Mutating a nanobody against a DUF1798 domain-containing protein

The starting design was a nanobody (VHH) set against the helices of a DUF1798 domain-containing protein from Bacillaceae. All structures and binding effects described here were computed, not measured.

Target sequence: MEKQLKVLTEKLLDYNKQLLYISQQAQEQQKEPDFFKEVKPFADQVKQVVDEWKQLALLWVKKVRPKHIYEIQIETAGENIEKICVEAFYPSVPHRRIKQFCRSIEYTLLLIEERLEESVQQ

Starting design: QLQLVESGGGLVQPGGSLRLSCEASGSTSGIRSMAWYRQAPGKQRELVAWISNLGGIIYADSVKGRFTISRDNAKNTVYLQMNSLRPEDTAIYYCAAELKKRPSLLPHWGKGTPVTVSS

Residues are numbered sequentially along each chain, not by an antibody scheme. The nanobody's CDR2 lay along the target helix spanning Glu10 to Tyr21, resting Trp50, Leu54 and Ile58 against it while Ser52 hydrogen-bonded to target Asp14. Framework residues Tyr37 and Leu47 met target Tyr21. Salt bridges joined CDR1 Arg32 to target Glu113 and CDR3 Glu98 to target Lys17.

Each design was made by mutating the best nanobody so far, called the reference, and was compared with it.

1. Mutating arginine 32 to phenylalanine and serine 52 to lysine made predicted affinity far lower. No reliable pose emerged, so the new contacts are unknown. Phenylalanine cannot form the salt bridge to target Glu113, and lysine may have been too long to replace serine beside target Asp14.

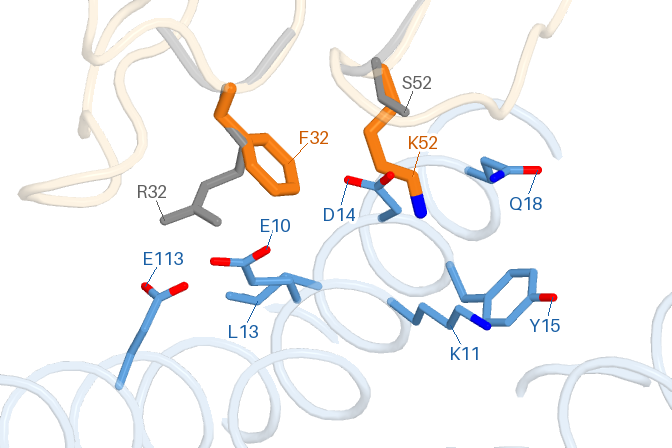
Arginine 32 to phenylalanine and serine 52 to lysine, overlaid on the reference pose near target Asp14 and Glu113, with old side chains gray, new ones orange and target residues blue. Each close-up shows one of several predicted models, with close polar atoms joined by dashes; only those that persist from model to model count as bonds in the text.

2. With isoleucine 57 to asparagine and proline 103 to aspartate, the design was predicted to bind far worse. Ile57 had made no lasting contact, and Pro103 had only grazed target Glu106 and Leu110. The new placement was uncertain, but target Glu106 may have repelled the added negative charge.

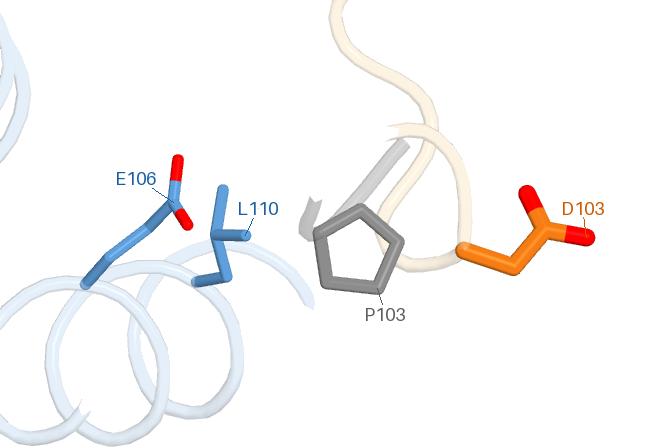
Proline 103 to aspartate, overlaid on the reference pose beside target Glu106 and Leu110.

3. Arginine 32 to leucine and leucine 54 to glycine were expected to reduce affinity greatly. The complex could not be modelled with confidence. Plausible costs were the charge that had paired with target Glu113 and the side chain that had covered target Glu10, Lys11 and Asp14.

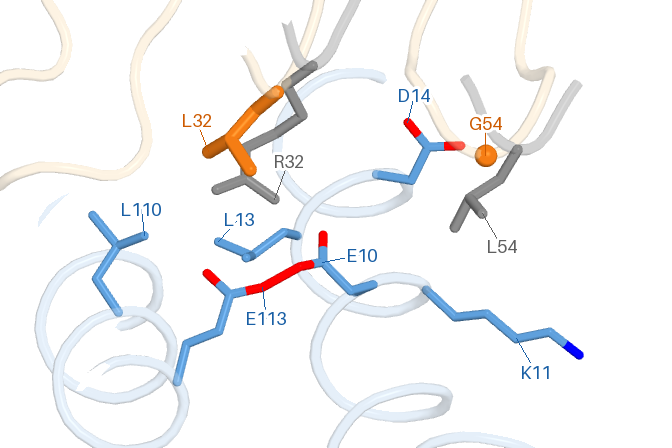
Arginine 32 to leucine and leucine 54 to glycine, with target Glu10, Lys11, Asp14 and Glu113.

4. The design with leucine 54 to isoleucine and glycine 56 to arginine was far inferior by the score. It had no dependable pose. Isoleucine branches closer to the backbone and may have fitted the helix poorly, or arginine may have crowded the spot where glycine had brushed target Gln18.

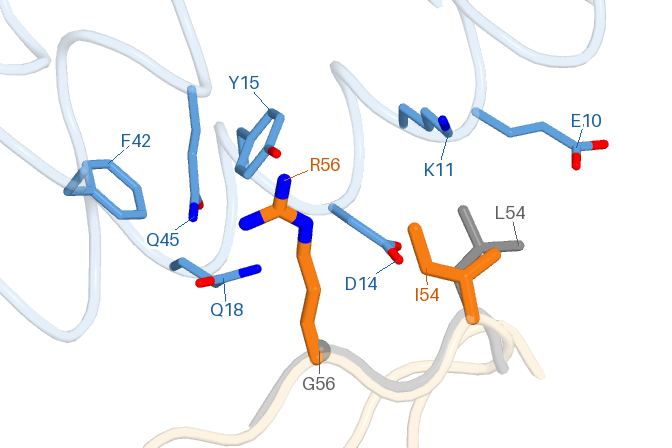
Leucine 54 to isoleucine and glycine 56 to arginine, overlaid on the reference pose near target Glu10, Lys11, Asp14 and Gln18.

5. Glycine 56 to threonine was expected to enhance affinity, and this design became the reference. Where glycine had hardly reached target Gln18, threonine nestled against both Gln18 and Asp14 and hydrogen-bonded to the latter. A short side chain offering a hydroxyl to a carboxylate appeared to suit this site. Elsewhere, binder Asp61 and Ser104 gained hydrogen bonds to target Gln29 and Glu106, respectively, while binder Tyr37 lost its bond to target Tyr21.

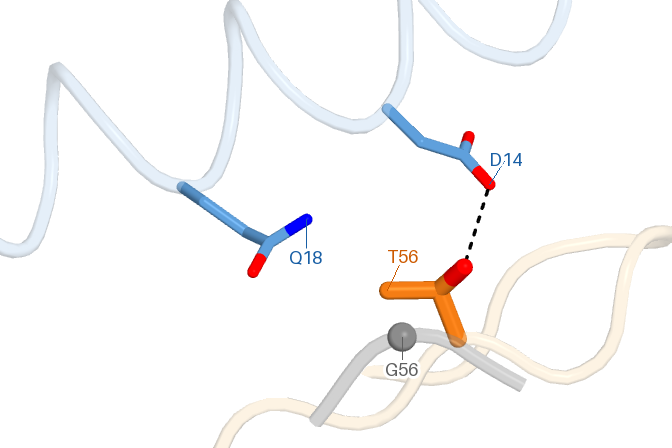
Glycine 56 to threonine, with target Asp14 and Gln18.

6. After serine 52 to tyrosine and proline 103 to arginine, predicted affinity was far lower. Ser52 had bonded to target Asp14, while Pro103 had only skimmed target Glu106. A bulky ring may not fit in serine's place, though without a trustworthy pose the cause remained open.

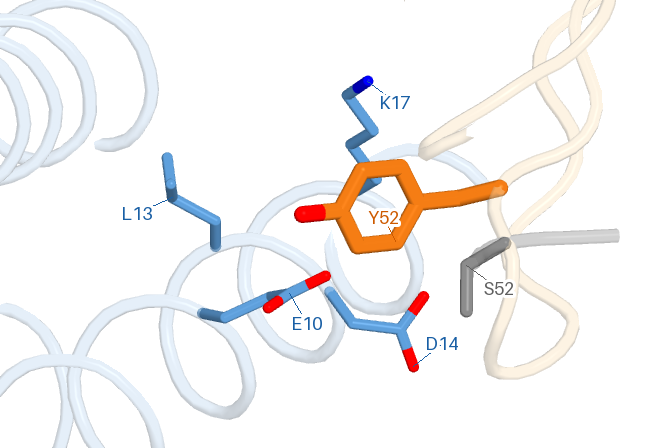
Serine 52 to tyrosine, with target Glu10, Leu13, Asp14 and Lys17.

7. Threonine 56 to arginine and lysine 101 to aspartate gave a design predicted to bind far worse. Its position on the target was unresolved. It gave up the hydroxyl that had bonded to target Asp14 and put an acid where lysine had lightly touched target Glu117, and either could have hurt.

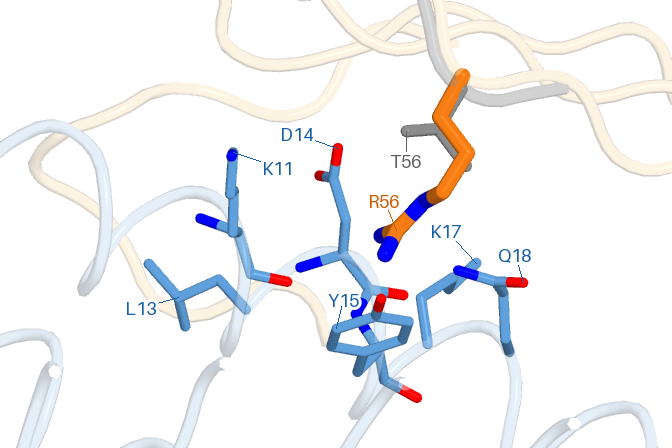
Threonine 56 to arginine, overlaid on the reference pose near target Asp14 and Gln18.

8. Combining arginine 32 to lysine with tryptophan 50 to serine was far inferior by the score. No convincing complex resulted. Lysine kept the positive charge, though not arginine's reach, and serine probably could not replace the broad ring that had lain against target Asp14 and Lys17.

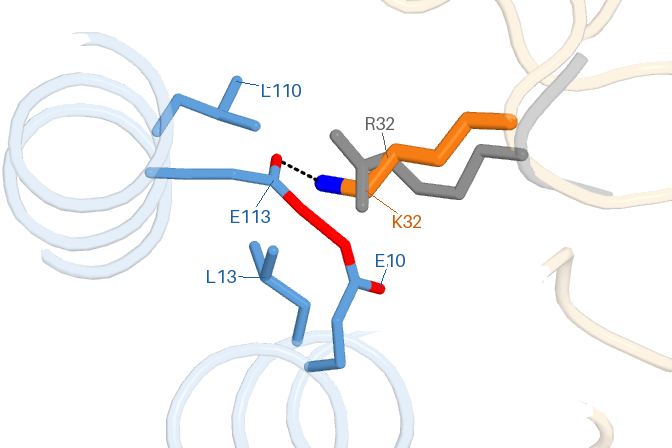
Arginine 32 to lysine, with target Glu10, Leu13, Leu110 and Glu113.

9. With serine 33 to alanine and lysine 100 to arginine, predicted affinity was higher, and both mutations joined Thr56 in the reference. Neither the CDR1 position nor the CDR3 position held a steady contact with the target before or after, so the contacts do not explain the gain.

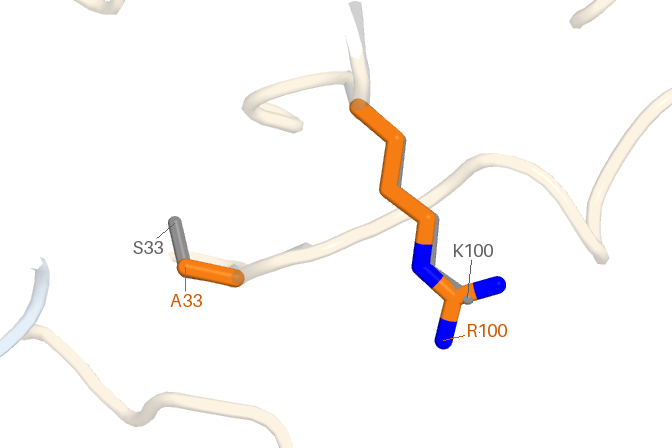
Serine 33 to alanine and lysine 100 to arginine, with no target residue near enough to draw.

10. The design carrying lysine 101 to arginine and proline 103 to valine was predicted to bind better and became the reference. Position 101 lost a salt bridge to target Glu117, but Val103 settled against target Tyr107, Leu110 and Leu111, a hydrophobic patch that proline had scarcely reached. Binder Arg100 gained contacts with target Leu110 and Glu117, and binder Arg102 with target Glu114, while binder Ser104 released target Glu106. The benefit may have come from this rearrangement of CDR3 contacts, and neither mutation can be credited alone.

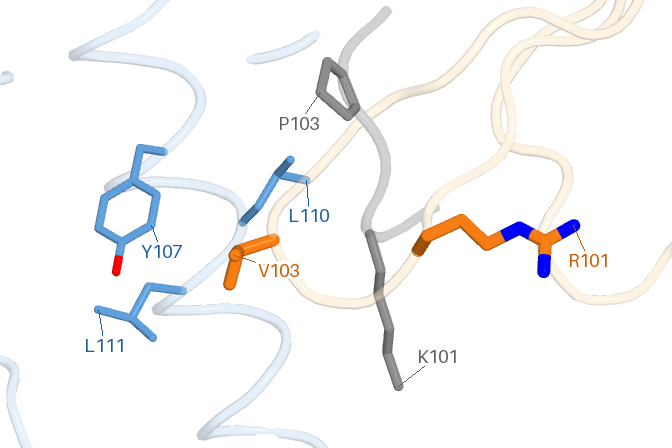
Proline 103 to valine and lysine 101 to arginine, with the old binder overlaid on the new pose near target Tyr107, Leu110 and Leu111.

11. Reverting threonine 56 to glycine and arginine 100 to lysine was expected to reduce affinity sharply. The pose shifted, and glycine lost the hydrogen bond to target Asp14. Arg100 had bonded to the target's Leu110 backbone and paired with its Glu113, Glu114 and Glu117, whereas lysine kept only the Glu117 bridge and sat near the like charge of target Lys6. Arginine's broad guanidinium group probably supported a network that a single amino group could not.

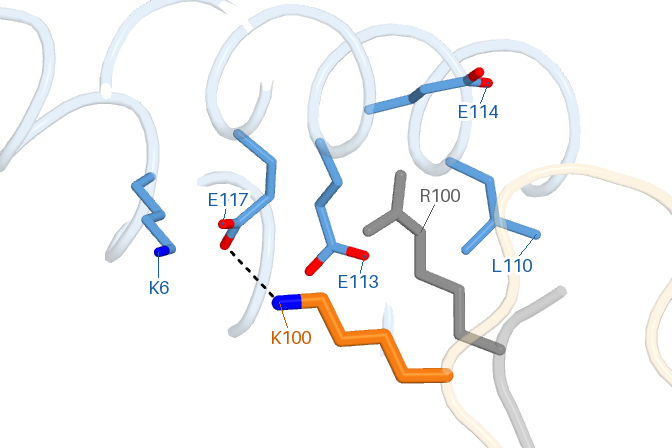
Arginine 100 to lysine, with target Lys6, Leu110, Glu113, Glu114 and Glu117.

12. Leucine 54 to phenylalanine and arginine 102 to leucine left predicted affinity far lower. Leu54 had fitted against target Glu10 and Lys11, but phenylalanine made only glancing contact. Leu102 traded the salt bridge with target Glu114 for contact with target Leu110 and Leu111, which binder Val103 lost. The new leucine may have competed for a patch that was already covered.

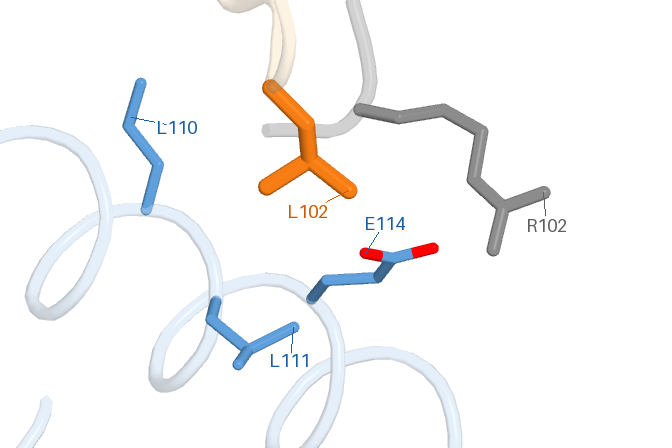
Arginine 102 to leucine, with the old binder overlaid on the new pose near target Leu110, Leu111 and Glu114.

13. With leucine 99 to tyrosine and arginine 102 to glycine, predicted affinity was about the same, and the reference was kept. Neither residue at 99 engaged the target steadily. Glycine gave up the salt bridge to target Glu114, suggesting that this bridge was dispensable, unless the tyrosine compensated indirectly.

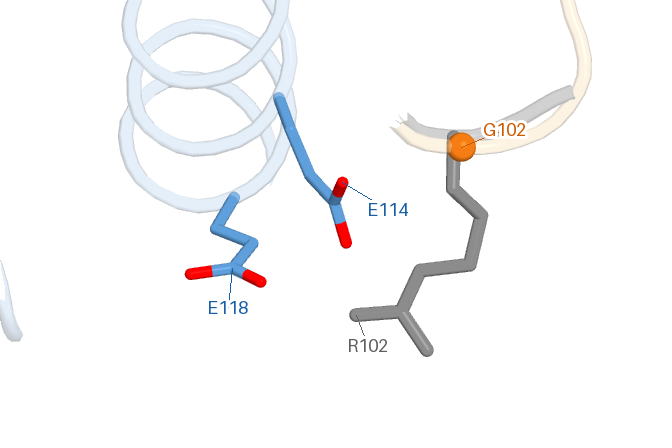
Arginine 102 to glycine, with target Glu114 and Glu118.

14. Arginine 32 to asparagine and threonine 56 to histidine produced a design far inferior by the score. In the reference, Arg32 now paired with target Glu10 and Asp14 and leaned on Leu13 of the same helix. The variant could not be placed reliably, but asparagine lacks that charge and length, and histidine may not have reproduced threonine's bond to target Asp14.

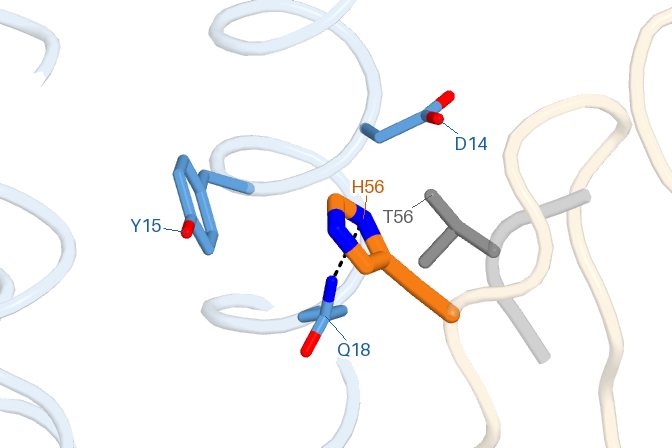
Threonine 56 to histidine, with target Asp14, Tyr15 and Gln18.

15. The design with threonine 56 to tyrosine and valine 103 to leucine was predicted to bind far worse. Tyrosine lay against target Lys11 and Asp14 without threonine's hydrogen bond. Leucine met target Glu106 in place of the hydrophobic patch, and binder Arg100 lost its packing against target Leu110. Both replacements may have been too large for their sites.

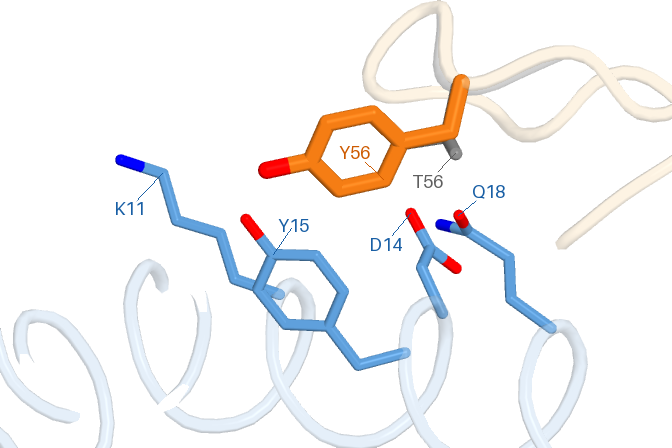
Threonine 56 to tyrosine, with target Lys11, Asp14, Tyr15 and Gln18.

16. Threonine 56 to lysine and arginine 102 to histidine were expected to reduce affinity. Despite its positive charge, lysine hydrogen-bonded to target Gln18 instead of Asp14. Histidine kept contact with target Glu114 through a hydrogen bond rather than a salt bridge, and binder Arg100 exchanged target Glu117 for Glu10. The new polar contacts seemingly did not make up for the old ones.

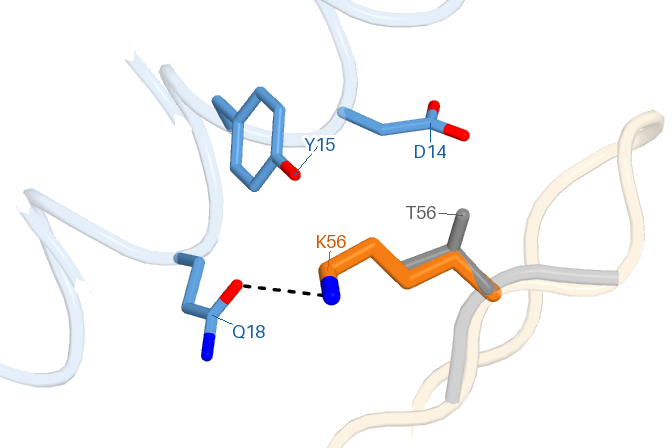
Threonine 56 to lysine, with target Asp14, Tyr15 and Gln18.

17. Arginine 100 to leucine alone made predicted affinity far lower. Leucine only brushed target Leu110 and Glu113, losing the backbone hydrogen bond and the salt bridges to the glutamate cluster. Binder Arg102 also stopped packing against target Glu114. This isolated mutation suggested that the site depends on a long, charged hydrogen-bond donor.

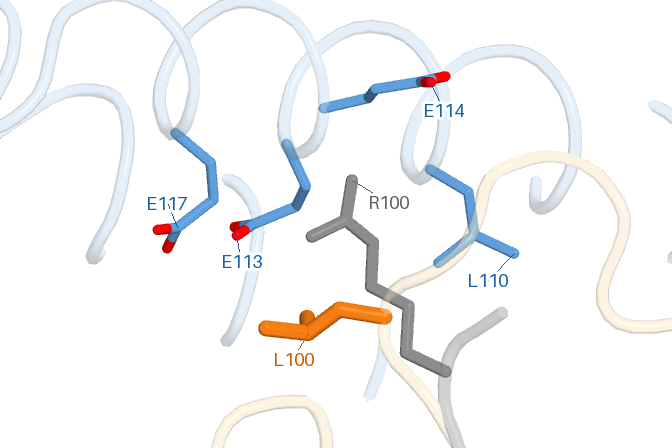
Arginine 100 to leucine, with target Leu110, Glu113, Glu114 and Glu117.

The best design overall was design 10, which had a confidently modelled interface and was predicted to bind far better than the start. It carried serine 33 to alanine, glycine 56 to threonine, lysine 100 to arginine, lysine 101 to arginine and proline 103 to valine.

Final design: QLQLVESGGGLVQPGGSLRLSCEASGSTSGIRAMAWYRQAPGKQRELVAWISNLGTIIYADSVKGRFTISRDNAKNTVYLQMNSLRPEDTAIYYCAAELRRRVSLLPHWGKGTPVTVSS

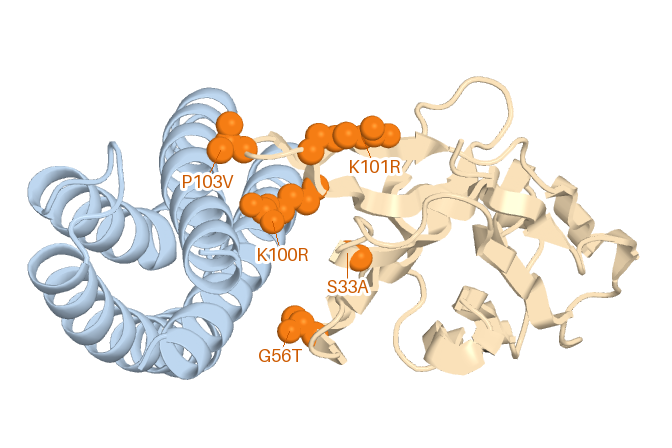
The final complex, with the target pale blue, the binder pale orange and the side chains that differ from the start as orange spheres.

The predictions favor a binder that engages two helical stretches of this target. Around target Asp14, they favor small hydroxyl-bearing side chains at binder positions 52 and 56, flanked by the nonpolar bulk of Trp50, Leu54 and Ile58. Complementary charges complete this side, with binder Arg32 facing target Glu10 and Asp14 and binder Glu98 facing target Lys17. On the other stretch, they favor arginine at binder position 100 for target Glu113, Glu114 and Glu117, and a compact hydrophobic residue such as valine at 103 for target Tyr107, Leu110 and Leu111.

The predictions argue against bulky residues at binder positions 52 and 56, stripping down 50 or 54, replacing Arg32 or Arg100, and adding acids to CDR3 near the target's glutamates. Binder positions 99 and 102 appeared more forgiving, although leucine at 102 may intrude on Val103. The evidence is firmest for Thr56 and Arg100, which were tested by single mutations, while the other preferences are inferred from paired mutations and modelled contacts.